User: The target is the ribonuclease P protein component from Caldisericota.
Target sequence: MKLWERLSEKEFESVYKNGKKFHGRYILVVVSSTVKKKAGFVASKKIGKSHERNRARRLMREAFLKLEPVLPGNYSFVLIAKDTIKGLKMQDVLNDLEGIIFRFKKGIAATKEAEQQ
Starting antibody Fv, HC then LC, each numbered sequentially: VH: EVQLQESGPSLVKPSQTLSLTCSVTGDSIRGLILSWIRKFPGNKLEYMGYIDIDGDTDYHPSLKSRISITRDTSKNQYYLQLNSVTTEDTATYYCASNLGKVWGAGTTVTVSS VL: DIVLTQSPATLSVTPGDSVSLSCRASQSTEKALHWYQQKSHESPRLLIKYTSMSLSGIPSRFSGSGSGTDFTLSINSVETEDFGMYFCQQTEGSPNTFGGGTKLEIK

This is the structural model for those sequences.
Amino acid sequence: MKLWERLSEKEFESVYKNGKKFHGRYILVVVSSTVKKKAGFVASKKIGKSHERNRARRLMREAFLKLEPVLPGNYSFVLIAKDTIKGLKMQDVLNDLEGIIFRFKKGIAATKEAEQQ
Amino acid sequence: EVQLQESGPSLVKPSQTLSLTCSVTGDSIRGLILSWIRKFPGNKLEYMGYIDIDGDTDYHPSLKSRISITRDTSKNQYYLQLNSVTTEDTATYYCASNLGKVWGAGTTVTVSS
Amino acid sequence: DIVLTQSPATLSVTPGDSVSLSCRASQSTEKALHWYQQKSHESPRLLIKYTSMSLSGIPSRFSGSGSGTDFTLSINSVETEDFGMYFCQQTEGSPNTFGGGTKLEIK
Repeated sequence: MKLWERLSEKEFESVYKNGKKFHGRYILVVVSSTVKKKAGFVASKKIGKSHERNRARRLMREAFLKLEPVLPGNYSFVLIAKDTIKGLKMQDVLNDLEGIIFRFKKGIAATKEAEQQ
Repeated sequence: EVQLQESGPSLVKPSQTLSLTCSVTGDSIRGLILSWIRKFPGNKLEYMGYIDIDGDTDYHPSLKSRISITRDTSKNQYYLQLNSVTTEDTATYYCASNLGKVWGAGTTVTVSS
Repeated sequence: DIVLTQSPATLSVTPGDSVSLSCRASQSTEKALHWYQQKSHESPRLLIKYTSMSLSGIPSRFSGSGSGTDFTLSINSVETEDFGMYFCQQTEGSPNTFGGGTKLEIK
């Protein structure tokens, strides 16, 4: 997380409203270029009690840190826990995030090719 | 624990269609990115393509005109179809998931008259 | 297509030697470069993801380094079970591509 700053409340709203949504099994990831190189980790009351929400945010943060080397820095990411995250390990969240980032990067490449035509 | 197993013919005649099945156990394919990779004689690997969780596909450009990757979530299987095969398609075919973390055992397909 | 060139094509070593296998890309792959081992009659086995990320169940003697176009898989103190083929794969560019492999064999 050293190179990624936390989204402010206004920045979070902008990313969520303007960003593209990628659903995994355990997390939802919203990606936008309107804010650059910032991240947010969200667990609503639907996840459970305070300690359950804190754990969900921690799992997502740790998974994000593992993938940081391959994340494009001209975007910001909001990771939103689904209730299916409860009881999981960081590796489960990492696998989910990895698949989402793969699909996100495919979409960037496709958009770039379309713009050049 | 996710496990993959390829099945299909071991011999296909030139100009025919190669059809392979990957049977998946231990998880629903609905949540997996599912790929086919082949290994030619001489140890060259080629990433043929994949089908993602939304059902979208992406194929190697050299195969795009004759390849199809599909899935049946009710059977927990996904499929490779390669049309108009030649002897150059002789290879060991692997199904794989989790971005290369899980592989099937592979099935060798010979294209010969 | 991003071409991955692996060198050497064959590397003959004695168990206990430490070795480095090279993978060079024709275009930057950033850190999206992965390493596989494949022994005779086996499926490929993922050793290292994203240049240097260790995976559960992979011996610590395997490590990866590099970025951009130059990547290295290091094996500290080769064991007899390590002999076989090693492939790099990039997933930054479309299509995904593999290197031609390095055969690690007993001297």
Structures and outcomes here are all computed, with each binding effect estimated by scoring a modelled interface, not measured. The first trial is HC D27Y. D27 sits in CDR-H1 and forms a salt bridge with R25, in a loop of the target. Does D27Y do anything to binding at all?

Advisor: Yes, it is predicted to weaken it. Y27 gives up the salt bridge and hydrogen-bonds to the target's Y26 instead. Tyrosine has no negative charge to offer basic R25, which probably accounts for the loss. The starting design remains the current lead.

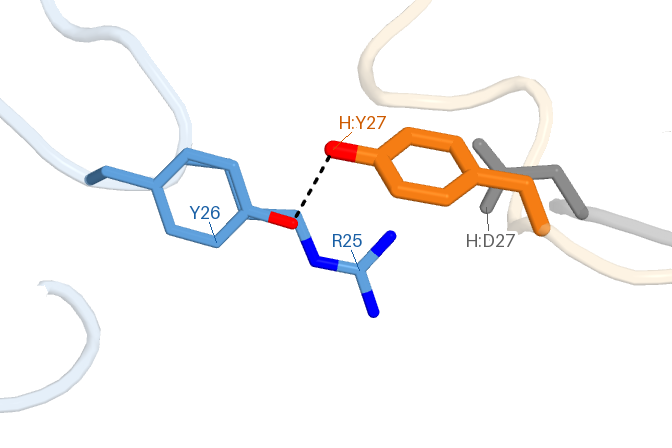
HC D27Y beside target residues R25 and Y26, with the old side chain gray, the new one orange and the target's residues blue. Throughout, dashed lines are the polar contacts of just the one model drawn; some don't hold up in repeat predictions, and the text doesn't count them.

User: Next is HC L99I. L99, in CDR-H3, packs against E98 and F102 on a target helix. What is the expected affinity change for the L99I variant?

Advisor: A large predicted decrease, so the current lead stands. The model cannot place I99 with confidence, so there are no new contacts to read. Isoleucine is about as greasy as leucine, which makes its different shape the likelier problem.

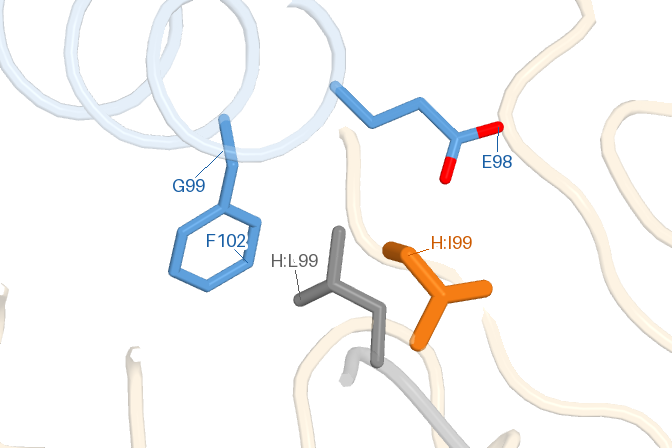
HC L99I beside target residues E98, G99 and F102.

User: The third trial is HC D52E. D52 is in CDR-H2 and packs against the target's R103. Characterise the binding outcome of D52E.

Advisor: Severely impaired binding, by prediction, and the mutation is dropped. E52 has no reliable modelled position. The negative charge is kept, so the extra length of glutamate is the probable fault.

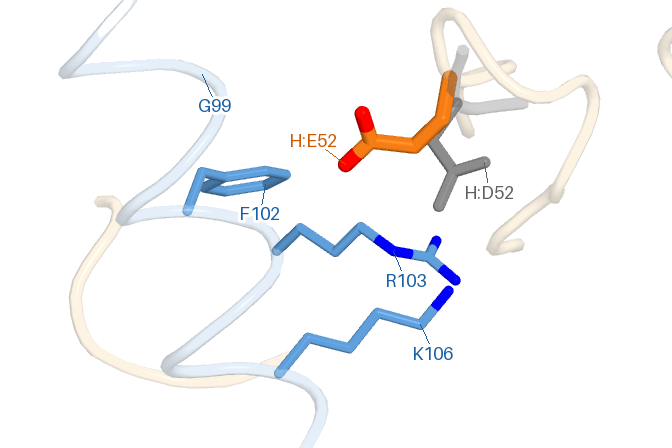
HC D52E beside target residues G99, F102, R103 and K106.

User: Back at HC L99, the same leucine against E98 and F102, the mutation is now L99E. Does it do anything to binding at all?

Advisor: Yes, it is predicted to weaken it greatly, and the current lead is unchanged. Again the new side chain has no trustworthy placement. An acid replacing a greasy side chain, next to F102 and the acidic E98, is likely a poor match.

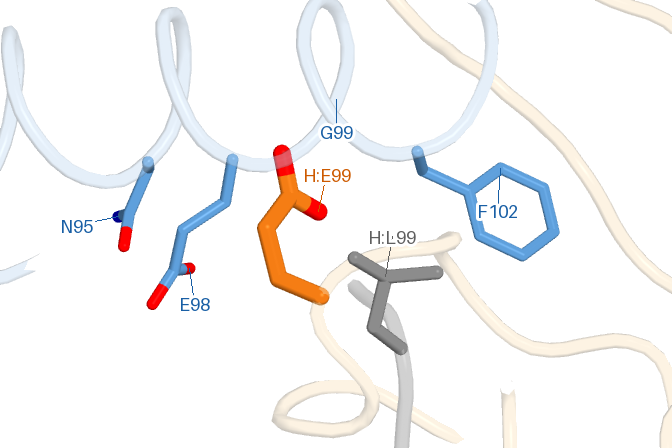
HC L99E beside target residues N95, E98, G99 and F102.

User: Now two mutations together: HC L32Y and HC D52E. L32, in CDR-H1, makes only slight contact with the target's R25, while D52 packs against R103. What is the expected affinity change for the double variant?

Advisor: A decrease, predicted to be large, so neither mutation is kept. Neither Y32 nor E52 is placed confidently. D52E alone is already predicted to be very harmful, so it may explain much of this. What L32Y does by itself stays unknown.

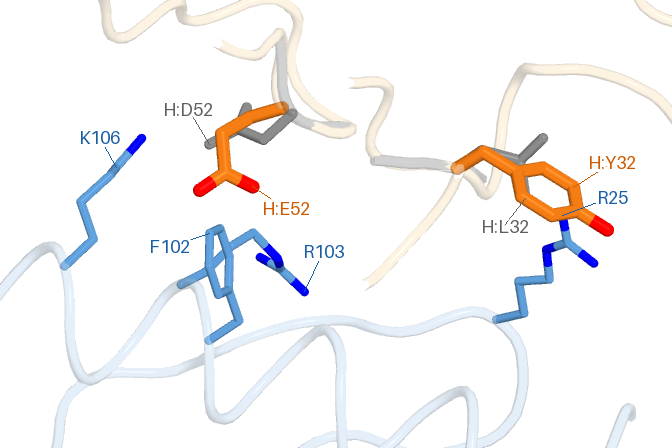
HC L32Y and D52E, laid onto the earlier design's pose, beside target residues R25, F102, R103 and K106.

User: The next trial moves to the light chain with LC A32F. A32 is in CDR-L1 and only grazes the target's V70. Characterise the binding outcome of A32F.

Advisor: Improved binding, by prediction, and the design with F32 becomes the current lead. F32 packs against V70 and K105, although neighbouring LC K31 loses its packing on the target's P69. The larger aromatic side chain probably covers surface that alanine is too small to reach.

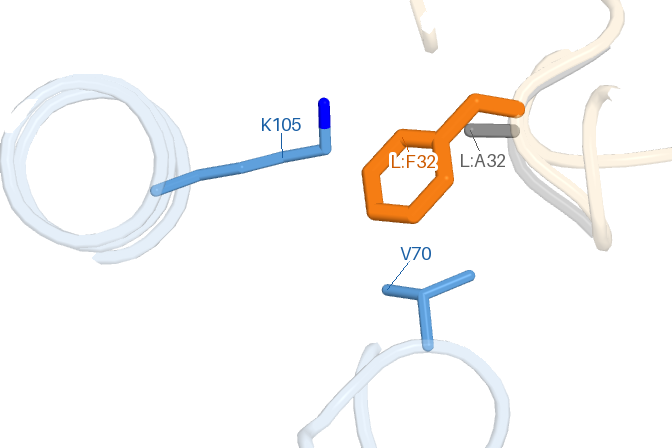
LC A32F beside target residues V70 and K105.

User: On that lead, HC L99 still packs against the target's E98. The mutation is L99R. Does it do anything to binding at all?

Advisor: Yes, it is predicted to weaken it by a wide margin, and L99 stays. R99 still packs against E98, but no salt bridge appears. A long, charged side chain is probably a poor substitute for a compact, greasy one here.

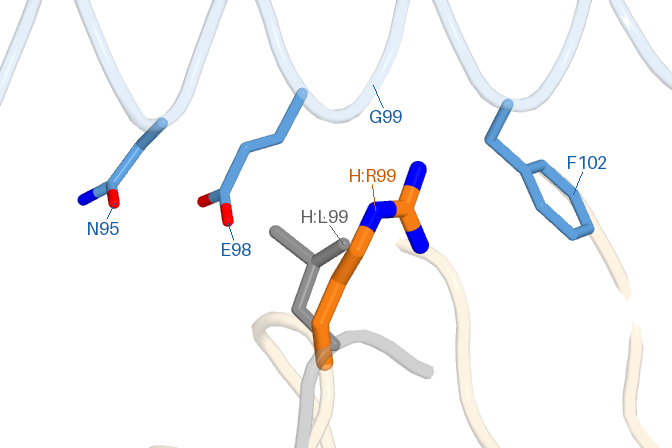
HC L99R beside target residues N95, E98, G99 and F102.

User: Next is LC K49D. K49 is a framework residue beside CDR-L2, and in the current lead it has only a slight contact with the target's E98. What is the expected affinity change for the K49D variant?

Advisor: A large predicted decrease; the current lead keeps K49. The binder shifts in the model. D49 forms salt bridges with the target's R58 and R61 but lies close to E62, which is also negative. Meanwhile LC Y50 loses its hydrogen bond to E98 and its packing there. Putting an acid where a base sat near E98 likely disfavours the original pose.

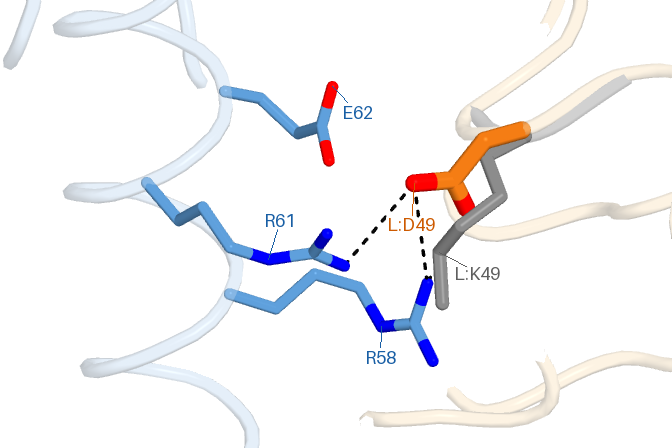
LC K49D, with the old binder laid onto the new pose, beside target residues R58, R61 and E62.

User: Then HC G31H, in CDR-H1. G31 has no side chain and just brushes the target's R25. Characterise the binding outcome of G31H.

Advisor: Improved binding, by prediction, so H31 joins F32 in the current lead. H31 packs against R25. The likely gain is an aromatic ring covering a residue that glycine leaves largely exposed.

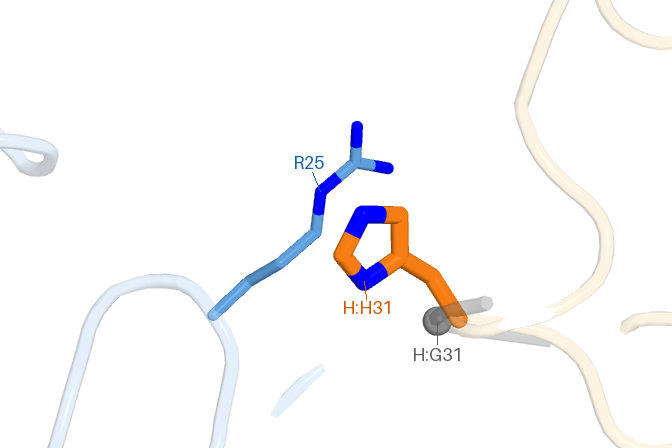
HC G31H beside target residue R25.

User: LC S94T follows. S94 is in CDR-L3 and has no lasting contact with the target. Does S94T do anything to binding at all?

Advisor: Not really; it is predicted to be neutral, and the current lead keeps S94. T94 makes no steady contact either. One small polar side chain replaces another away from the target, so little change is unsurprising.

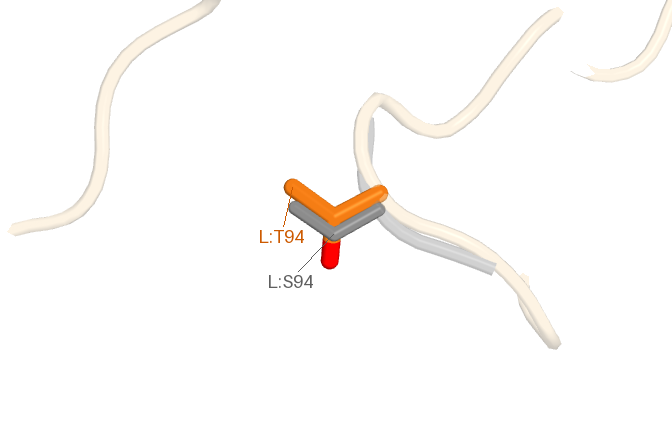
LC S94T, with no target residue close enough to be drawn.

User: HC L99I returns, this time on the lead carrying F32 and H31. L99 packs against E98 and F102 here. What is the expected affinity change for the L99I variant in this setting?

Advisor: A large decrease is predicted again, and L99 is retained. I99 has no steady target contact. HC I33 gains packing on the target's G99 and LC K49 gains a salt bridge with E98, yet these don't make up for it. As before, isoleucine's shape is the likely culprit, since its greasiness is similar.

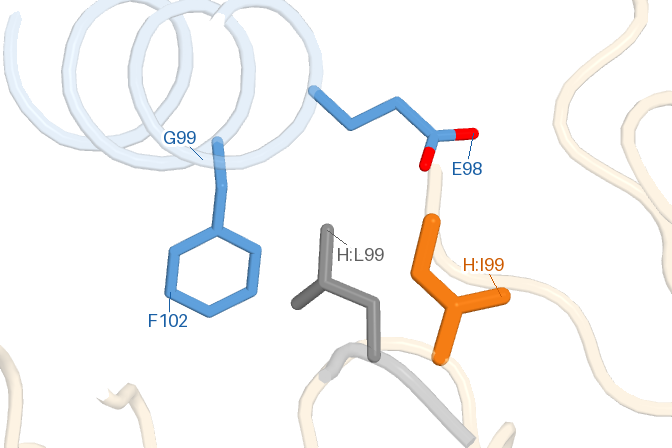
HC L99I in the later lead, beside target residues E98, G99 and F102.

User: Next door is HC N98F, also in CDR-H3. N98 makes only slight contact with the target's N95. Characterise the binding outcome of N98F.

Advisor: Unchanged binding, by prediction, so the mutation is not carried forward. F98 packs against E98, G99 and F102, and HC I33 and LC K49 gain contacts too. But L99 loses its packing on E98 and F102. The new aromatic side chain probably takes over L99's place more than it adds to it.

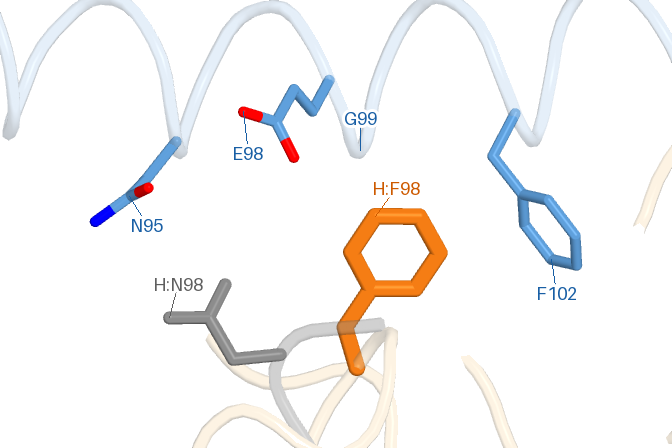
HC N98F beside target residues N95, E98, G99 and F102.

User: HC D27, with its salt bridge to the target's R25, is tried again, now as D27A. Does it do anything to binding at all?

Advisor: Yes, it is predicted to weaken it, and D27 stays. A27 has no steady target contact. HC I33 gains packing on G99, while LC M53 loses its packing on the target's K66. Losing the negative charge opposite R25 is the likely main cost, in line with D27Y.

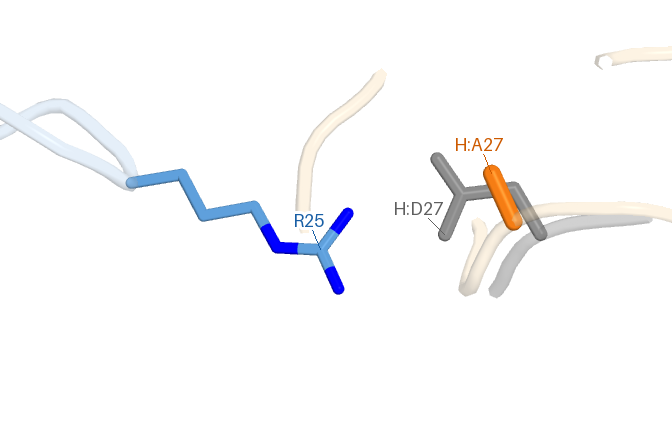
HC D27A beside target residue R25.

User: HC H31 packs against that same R25. The mutation is H31D. What is the expected affinity change for the H31D variant?

Advisor: A predicted decrease, so the current lead keeps H31. D31 still packs against R25 and adds a salt bridge with it. The contacts alone therefore don't explain the loss.

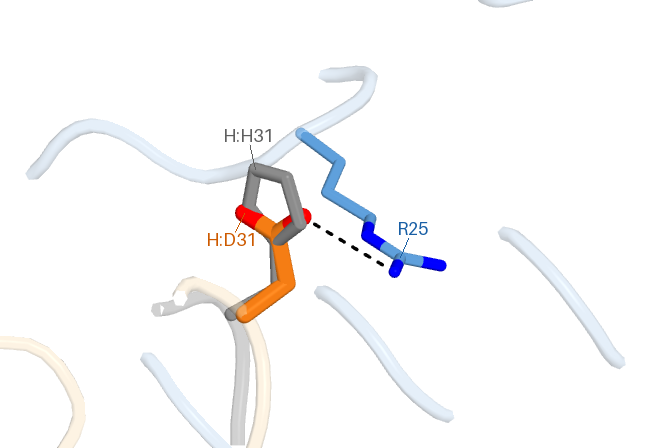
HC H31D beside target residue R25.

User: Two CDR-H2 mutations now come together: HC Y50N and HC D56L. Y50 packs against F102 and K106 on the target helix, while D56 only lightly touches K106. Characterise the binding outcome of the pair.

Advisor: Improved binding, by prediction, and both mutations enter the current lead. N50 packs against F102 and hydrogen-bonds to K106, while L56 hydrogen-bonds to K106 through its backbone. HC I33 also gains packing on G99, D52 packs against R103, and D54 forms a salt bridge with R103. The smaller, polar N50 may let CDR-H2 settle more closely, but the two mutations are never separated, so neither can claim the credit.

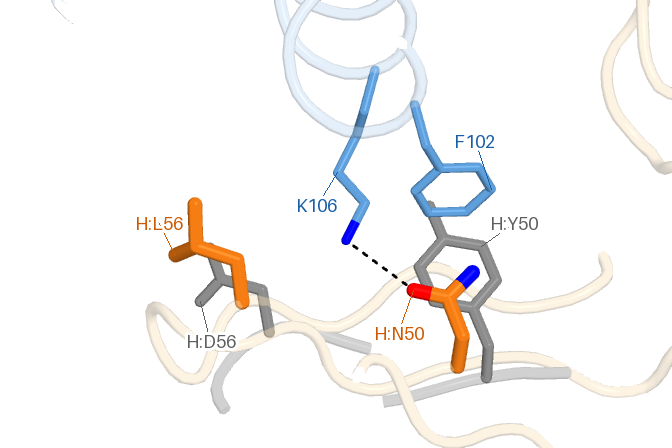
HC Y50N and D56L beside target residues F102 and K106.

User: Which design is the overall best?

Advisor: The last lead, which carries LC A32F with HC G31H, Y50N and D56L. It is predicted to bind far better than the starting design, though whether it truly binds is unknown.
Final design, HC then LC: VH: EVQLQESGPSLVKPSQTLSLTCSVTGDSIRHLILSWIRKFPGNKLEYMGNIDIDGLTDYHPSLKSRISITRDTSKNQYYLQLNSVTTEDTATYYCASNLGKVWGAGTTVTVSS VL: DIVLTQSPATLSVTPGDSVSLSCRASQSTEKFLHWYQQKSHESPRLLIKYTSMSLSGIPSRFSGSGSGTDFTLSINSVETEDFGMYFCQQTEGSPNTFGGGTKLEIK

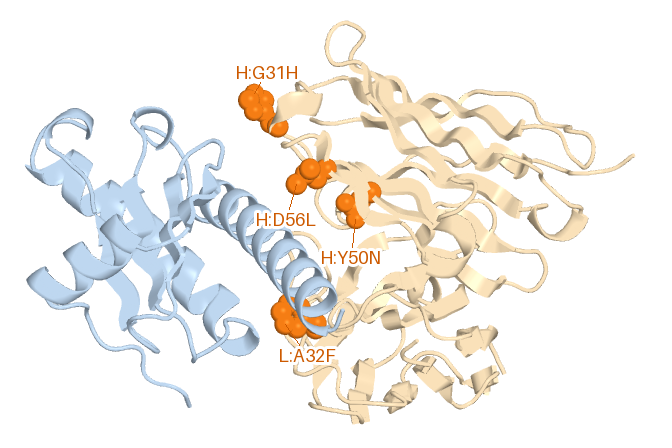
The whole final complex, target pale blue and binder pale orange, with the side chains that differ from the start shown as orange spheres.

User: What does this target want from a binder?

Advisor: The predictions favor a greasy centre ringed by matched charges. At the centre, HC L99 meets E98 and F102. Isoleucine, glutamate and arginine all do far worse there, so leucine's size and shape seem to matter as well as its greasiness. HC I33 packs nearby but is never varied.

Around it, the target is rich in basic residues. An acid at HC D27 suits R25, since both tyrosine and alanine weaken predicted binding. HC D52 serves R103 and K106 in the final model, and its length appears critical, because glutamate does far worse. HC D54 and LC E92 pair with R103 and K105, while HC K101 answers the acidic E98. These three are untested, so their value is only inferred from the contacts.

Aromatic side chains are favored at HC 31, over R25, and at LC 32, over V70 and K105. In CDR-H2, N50 with L56 is favored as a pair only.

The predictions advise against an acid at LC 49, near E98, and against counting salt bridges as gains in themselves: K49D and H31D both add them, yet both are predicted to bind worse. LC S94, away from the target, offers little to gain from a change as small as threonine.